Biochemist: The target is urease accessory protein UreE from Thermicanus: MLITKALGNVKETPAIELEQVEWENVFLHWEELEKRILRVRSDRGREIGIRLETEKGLEEGDILFKEGNLWGKVSLLPSKVIVIEPMDRMEMIRLAYEVGNRHLPLEIQPPLMVLLHDEPSAELLRRLHIPFTVEERPFRPFPRRARSHSHREENQAPHVHHLPPP

The starting minibinder is: MSEELRPIAIRVEQVGDRLRLTLEFEDLEVFVSLPGEPNSPIQEMYVRAKDKDGKPFVGNLKAKVEITRDEKGNPIVKIEVLEFEPVQ

A model of the two together, with the target as the first chain:
């Protein structure tokens, strides 16, 4: 099955319309949402090729296909992240500057800021005396400018099969 | 465990899907931000604190946290501080 665009998103779909839907989940990590070309396997074992026509990637809840009552959607897997609640606007601005200067992906959901956990990032926060927690949650970074990604070779695109969370 | 690590009072504020806790001790306050439904009873956090003179500092907090809700949906927090290590 080849997907070239999302058909819509569950967030924009009336709840009444969703009541009879049987879901087929395509579990993706956040970095896979940014890819234009991807080969994945759904939670029902369906092989799905993704080749988006635009630079805009997929989003959580994007509807990929509809086969009667069986709808395929993008489901975002949790990632290990650092969650920060800055004490004021200046701390938020300073952190955003530091993260941007390092070209790190950043999620901003006021009052929270979220970035991927790695030791250099944790060390930065400690050096800045900015409190944080390490959590497992879906990561929804700020969309970055369109760029040429060195996607893996089309004939070698990784098969991705994610188990649903318990 | 050490009774020195037992808070005298706990103030709880719910902000969206998170809880802000102020843990009061004899000589310091510790400020904690947690998800309202943590998936682990043991939490390890880098937190802000104030000493008795009001001077801010940061530290590493390890705590056992249980969050339940009363009949009105208000959070009830039980917290046991296992370790607190100031930084600097």
């Amino acid at each position: 099955m080849l997907i070239t665009k999302a058909l819509g998103n569950v967030k924009e779909t009336p709840a009444i319309e969703l009541e009879q839907v049987e879901w087929e989940n395509v579990f993706l990590h956040w970095e896979e949402l940014e890819k234009r070309i991807l080969r994945v396997r759904s939670d029902r074992g369906r092989e799905i090729g993704i080749r988006l026509e635009t630079e805009k990637g997929l989003e959580e809840g994007d509807i990929l296909f509809k086969e009667g009552n069986l709808w395929g959607k993008v489901s975002l897997l949790p990632s290990k992240v650092i969650v920060i609640e800055p004490m004021d606007r200046m701390e938020m601005i300073r952190l955003a500057y530091e993260v941007g200067n390092r070209h790190l992906p950043l999620e901003i959901q006021p009052p929270l800021m979220v970035l991927l956990h790695d030791e250099p990032s944790a060390e930065l926060l400690r050096r800045l005396h900015i409190p944080f927690t390490v959590e497992e949650r879906p990561f929804r970074p700020f969309p970055r400018r369109a760029r040429s990604h060195s996607h893996r070779e089309e004939n070698q695109a990784p098969h991705v099969h994610h188990l649903p969370p318990p | 465990m050490s009774e020195e690590l037992r808070p005298i009072a706990i103030r709880v504020e719910q902000v969206g899907d998170r809880l802000r806790l102020t843990l009061e001790f004899e000589d310091l306050e510790v400020f904690v931000s947690l998800p309202g439904e943590p998936n682990s009873p043991i939490q390890e956090m880098y937190v802000r604190a104030k000493d008795k003179d009001g001077k801010p500092f940061v530290g590493n907090l390890k705590a056992k946290v249980e969050i339940t809700r009363d009949e009105k949906g208000n959070p009830i927090v039980k917290i046991e501080v296992l370790e607190f290590e100031p930084v600097q």

Structural biologist: Every structure and binding effect here, however plausible, is computed rather than measured.

Biochemist: The first mutant changes the binder's arginine 20 to asparagine. Would it outcompete the starting design?

Structural biologist: Arg20 has no known partner, since the starting design cannot be placed confidently on the target. The mutant is predicted to lose. Its placement is also uncertain, so contacts cannot explain why.

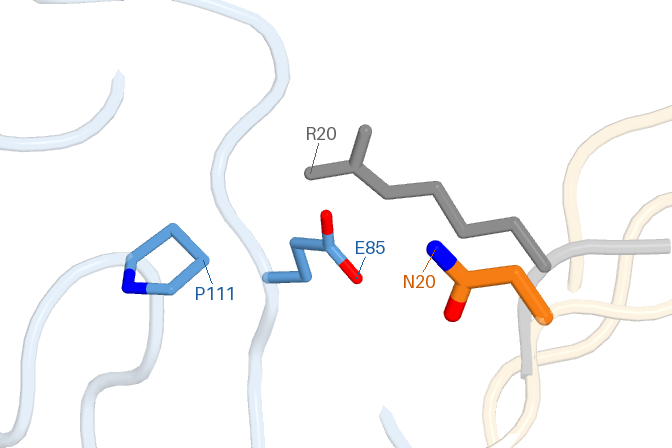
Arginine 20 to asparagine near the target's Glu85 and Pro111, with the old side chain gray, the new one orange and target residues blue. Throughout, dashed lines are the polar contacts of just the one model drawn; a bond that most other predictions lack is treated as absent in the text.

Biochemist: How does arginine 48 to asparagine with valine 81 to alanine stack up?

Structural biologist: Neither strand residue has reliable contacts. Predicted binding is roughly level, still without a dependable pose.

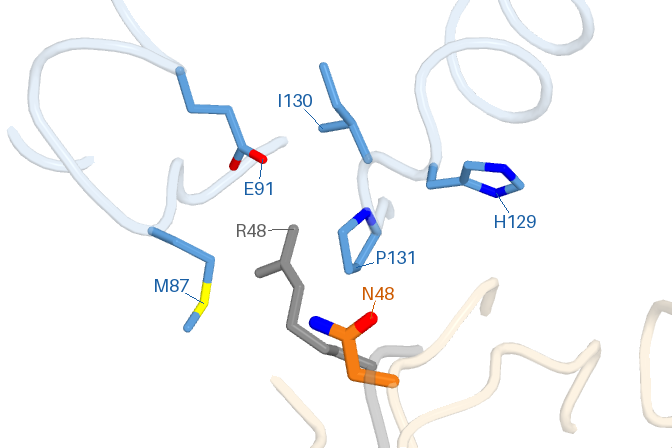
Arginine 48 to asparagine, with the target's Met87, Glu91 and His129 to Pro131.

Biochemist: Is it neutral to change proline 35 to phenylalanine, methionine 45 to tyrosine and valine 47 to aspartate?

Structural biologist: All three sit in strands, with unknown partners. The combination is predicted to be detrimental, for reasons the uncertain pose leaves open.

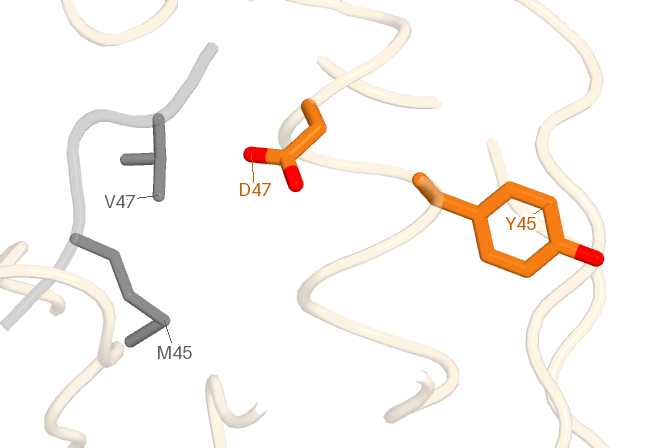
Methionine 45 to tyrosine and valine 47 to aspartate, with the old binder overlaid on the new pose.

Biochemist: After glutamate 26 to lysine, proline 35 to glutamine and proline 56 to valine, how well does it bind?

Structural biologist: The loop glutamate and both strand prolines lack established contacts. The mutant is predicted to bind better, becoming the best design so far. It docks confidently, with Gln35 against the target's Glu135, while Lys26 and Val56 make no lasting contact. Replacing prolines may regularize the strands, but no substitution can be credited alone.

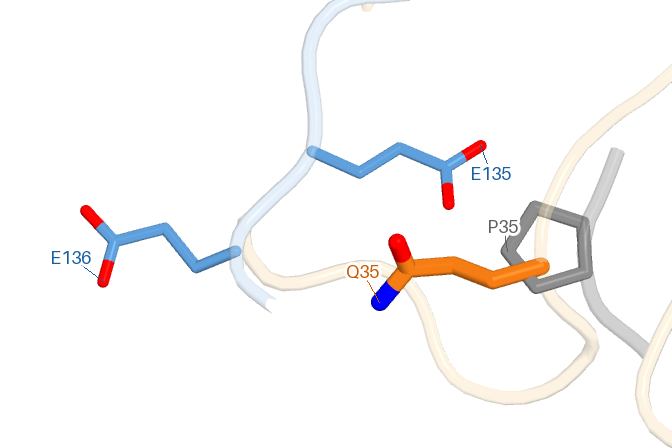
Proline 35 to glutamine, with the target's Glu135 and Glu136.

Biochemist: Is the effect of glutamine 88 to isoleucine positive, negative or null?

Structural biologist: This terminal residue only grazes the target's His129. The predicted effect is null. Isoleucine is just as peripheral, and we keep glutamine.

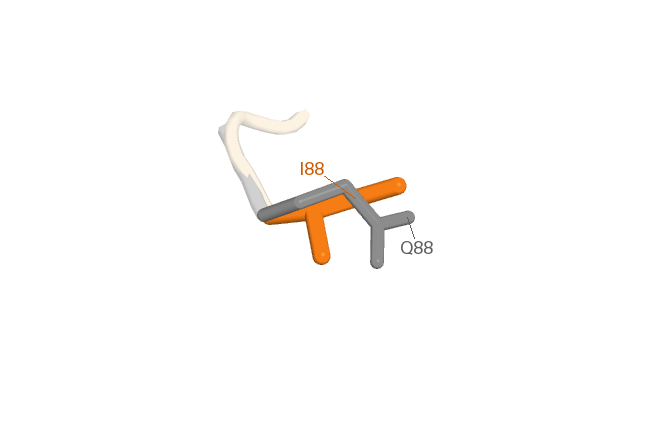
Glutamine 88 to isoleucine.

Biochemist: Are arginine 18 to tyrosine, methionine 45 to alanine and tyrosine 46 to leucine expected to increase affinity?

Structural biologist: Arg18 lies against the target's Leu112 and forms a salt bridge with Glu135, near the like-charged Arg137. Met45 rests on the target's Thr133. Tyr46 packs against the target's Arg126 and His129 through Phe132, hydrogen-bonding to Arg126's backbone and pairing backbones with Phe132. A large decrease is expected. No dependable pose remains, perhaps because a salt bridge and broad aromatic packing go together.

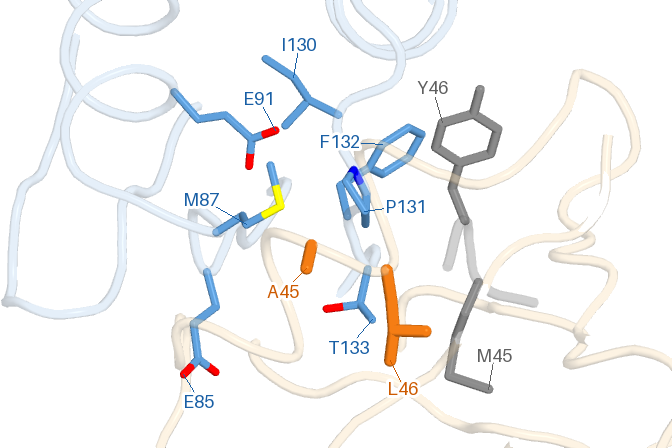
Tyrosine 46 to leucine and methionine 45 to alanine, overlaid on the earlier pose, with target residues including Ile130 to Thr133.

Biochemist: Would arginine 18 to tyrosine, arginine 20 to alanine and arginine 48 to methionine outcompete the best design so far?

Structural biologist: These arginines form salt bridges with the target's Glu135, Glu85 and Glu91, respectively, and Arg48 also leans on its Met87 and Pro131. The mutant is predicted to lose badly. Its docking becomes uncertain, probably because neutral side chains cannot complement those glutamates.

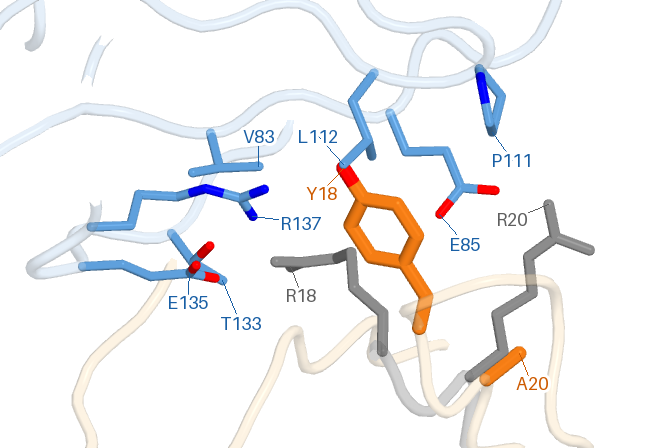
Arginine 18 to tyrosine and arginine 20 to alanine, overlaid on the earlier pose, with target residues including Glu85, Leu112 and Glu135.

Biochemist: How does valine 58 to threonine compare?

Structural biologist: Val58, on a strand, sits against the target's His129. The mutant is far ahead in predicted binding, and we carry it forward. Threonine keeps the packing and hydrogen-bonds to His129, while the binder's Asn60 gains a hydrogen bond to the target's Arg126. A hydroxyl on a similarly shaped side chain likely suits the polar histidine.

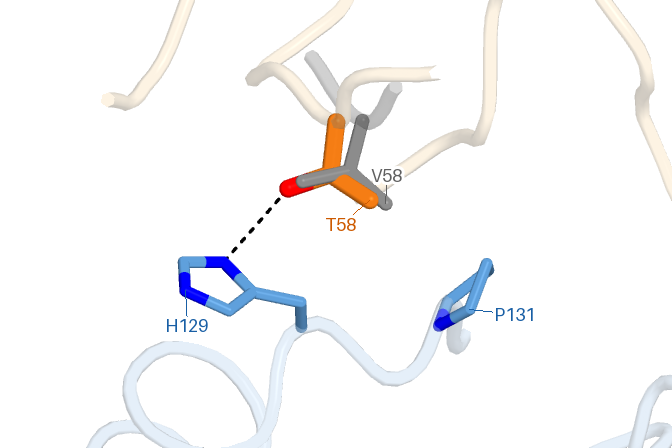
Valine 58 to threonine, with the target's His129 and Pro131.

Biochemist: Is glutamine 35 to lysine with tyrosine 46 to leucine neutral?

Structural biologist: Gln35 touches the target's Glu135, and Tyr46 spans its Arg126 and His129 through Phe132. The pair is predicted to be highly detrimental, leaving no trustworthy pose. Leucine lacks the ring and hydroxyl, making it the likelier cause, though lysine may contribute.

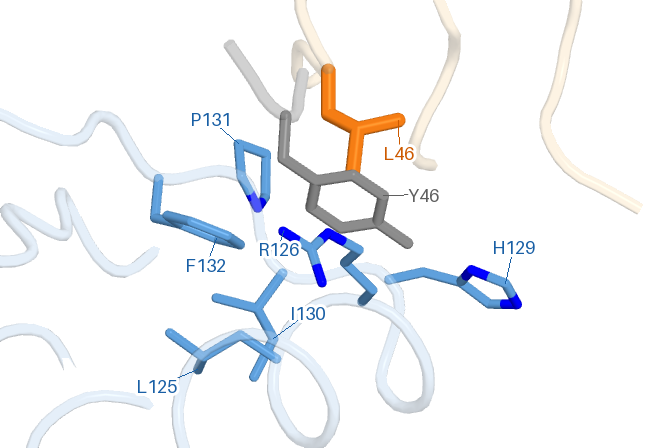
Tyrosine 46 to leucine, with the target's Leu125, Arg126 and His129 to Phe132.

Biochemist: How well does it bind after methionine 45 to alanine and threonine 58 to phenylalanine?

Structural biologist: Met45 contacts the target's Thr133, and Thr58 hydrogen-bonds to its His129. Predicted binding is better, so both substitutions stay. Alanine still reaches Thr133, and phenylalanine covers His129 and Pro131. The binder's Glu44 now pairs backbones with the target's Val134, and Tyr46 hydrogen-bonds to His129, although Arg48 loses its packing and salt bridge. The strands may fit more closely, but either substitution could be responsible.

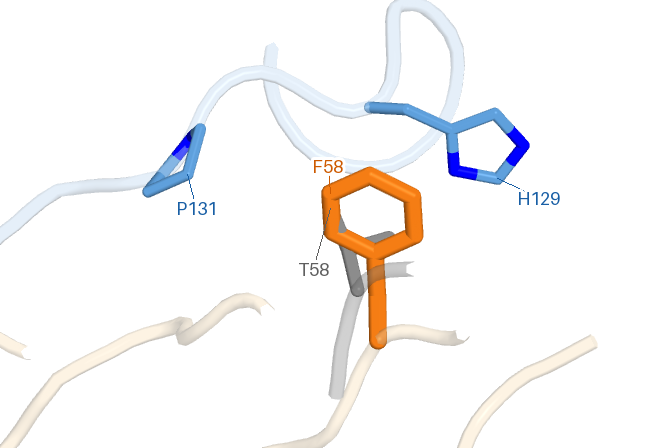
Threonine 58 to phenylalanine, with the target's His129 and Pro131.

Biochemist: What is the effect of leucine 34 to glutamate, asparagine 39 to isoleucine and phenylalanine 58 to isoleucine?

Structural biologist: Leu34 and Asn39 merely brush the target's Thr133 and Glu136, respectively, while Phe58 covers its His129 and Pro131. The predicted effect is strongly negative, and the pose becomes unreliable. Lost packing or a poorly accommodated charge at 34 could each contribute.

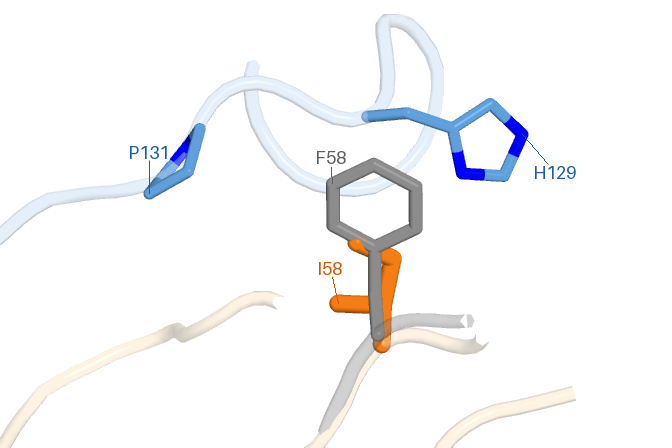
Phenylalanine 58 to isoleucine, with the target's His129 and Pro131.

Biochemist: Should arginine 18 to lysine, tyrosine 46 to threonine and phenylalanine 58 to leucine raise affinity?

Structural biologist: Arg18 pairs with the target's Glu135, and both rings gather around its His129. A steep drop is expected, with no convincing placement. Lysine preserves the charge, so I suspect the lost rings, without being able to separate the three.

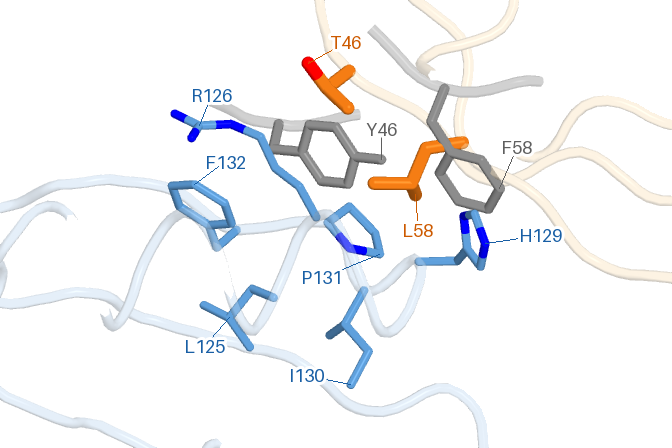
Tyrosine 46 to threonine and phenylalanine 58 to leucine, with the target's Leu125, Arg126 and His129 to Phe132.

Biochemist: Would proline 41 to tyrosine outcompete the best design so far?

Structural biologist: Pro41 sits in the strand carrying Tyr46, without consistently touching the target. The mutant is predicted to win, and we keep it. Tyrosine makes no lasting contact either, but the binder's Gln43 now packs against the target's Thr133 and hydrogen-bonds to Val134's backbone. The binder's Ser33 loses a backbone hydrogen bond to Thr133. The benefit seems indirect, perhaps from letting the strand adjust.

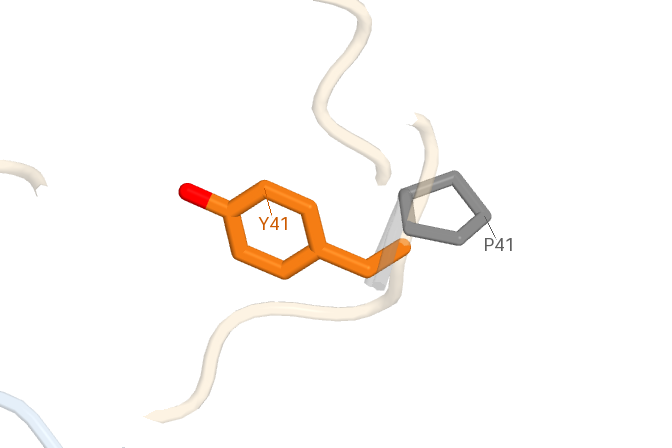
Proline 41 to tyrosine.

Biochemist: Where do arginine 20 to lysine, serine 33 to methionine and arginine 48 to histidine put us?

Structural biologist: Arg20 forms a salt bridge and Ser33 a hydrogen bond with the target's Glu85, while Arg48 skims its Pro131. The mutant falls behind in predicted binding. Lysine makes no stable contact, methionine only grazes Glu85 and Thr133, and histidine stays marginal. Losing both bonds to Glu85 probably explains it.

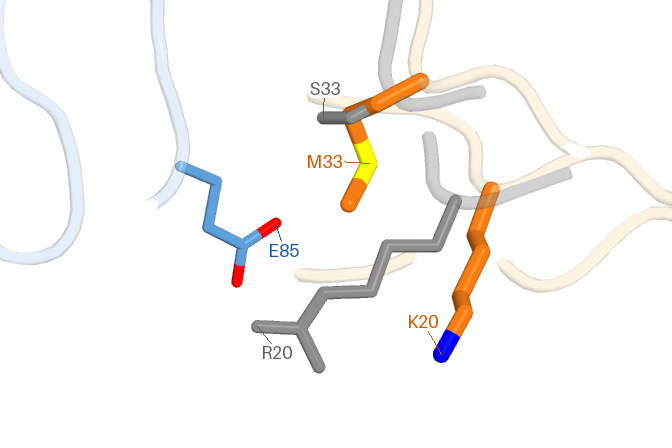
Serine 33 to methionine and arginine 20 to lysine, with the target's Glu85.

Biochemist: Are leucine 34 to histidine, glutamine 43 to lysine and tyrosine 46 to tryptophan neutral together?

Structural biologist: Leu34 brushes the target's Thr133, Gln43 holds its Thr133 and Val134, and Tyr46 hydrogen-bonds to its Arg126 and His129. They are predicted to be very detrimental. His34 and Lys43 make no sustained contact, and tryptophan retains only packing on Arg126 and Phe132 and the backbone pairing. The binder's Asn60 releases Arg126, and Arg48's recovered contacts, including the target's Glu91, apparently cannot compensate.

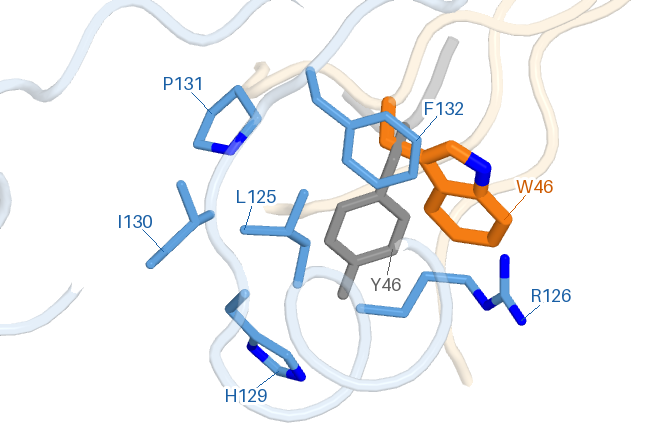
Tyrosine 46 to tryptophan, with the target's Leu125, Arg126 and His129 to Phe132.

Biochemist: And how well does it bind with just tyrosine 46 to histidine?

Structural biologist: Besides those hydrogen bonds, Tyr46 packs against the target's Arg126, His129, Ile130 and Phe132. Predicted binding is about the same, so tyrosine stays. Histidine keeps the same contacts tryptophan does, suggesting that tyrosine's hydrogen bonds are dispensable and the previous mutant suffers from tryptophan's bulk or its other substitutions.

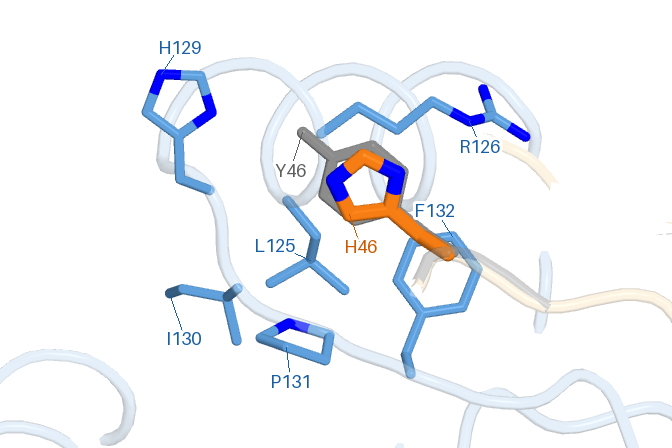
Tyrosine 46 to histidine, with the target's Leu125, Arg126 and His129 to Phe132.

Biochemist: What effect does phenylalanine 58 to glutamate have?

Structural biologist: Phe58 rests on the target's His129 and Pro131. The predicted effect is null, and phenylalanine stays. Glutamate packs against and hydrogen-bonds to His129. The binder's Arg48 gains contacts with the target's Glu91, His129 and Pro131, while Tyr46 loses both side-chain hydrogen bonds. These exchanges seem to cancel.

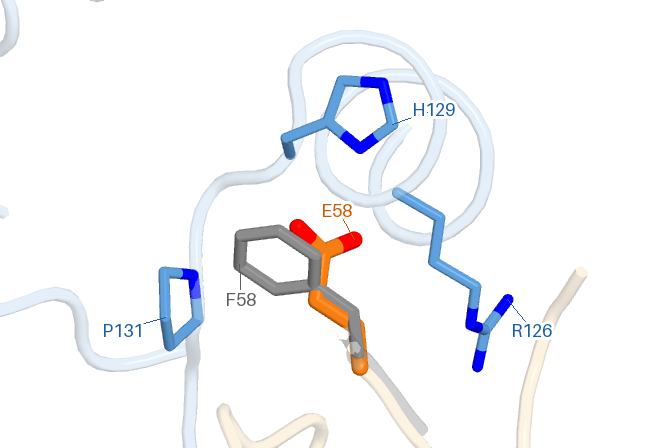
Phenylalanine 58 to glutamate, with the target's Arg126, His129 and Pro131.

Biochemist: Which design is best overall?

Structural biologist: The one carrying Lys26, Gln35, Tyr41, Ala45, Val56 and Phe58, predicted to bind far better than the start: MSEELRPIAIRVEQVGDRLRLTLEFKDLEVFVSLQGEPNSYIQEAYVRAKDKDGKVFFGNLKAKVEITRDEKGNPIVKIEVLEFEPVQ

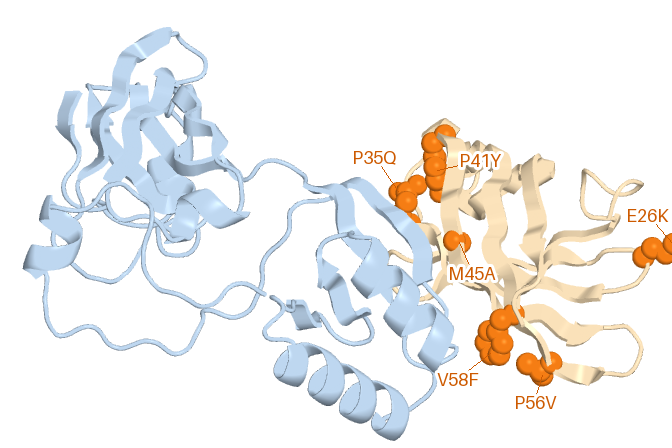
The final complex, with the target pale blue, the binder pale orange and changed side chains as orange spheres.

Biochemist: What does this target want from a binder?

Structural biologist: The predictions favor a strand, binder residues 43 to 46, paired with the target's Phe132 to Val134. Glutamine suits 43, alanine suffices at 45, and tyrosine or histidine at 46 packs against the target's Arg126 and Phe132. Position 58 favors a ring or hydrogen-bonding partner for the target's His129, with Asn60 bonding to Arg126. The binder's Arg18 complements the target's Glu135, while Arg20 and Ser33 share its Glu85.

The predictions favor avoiding proline at 41, and possibly at 35 and 56. They also discourage stripping those glutamates of partners or putting leucine or threonine at 46, though that evidence comes mostly from combined substitutions.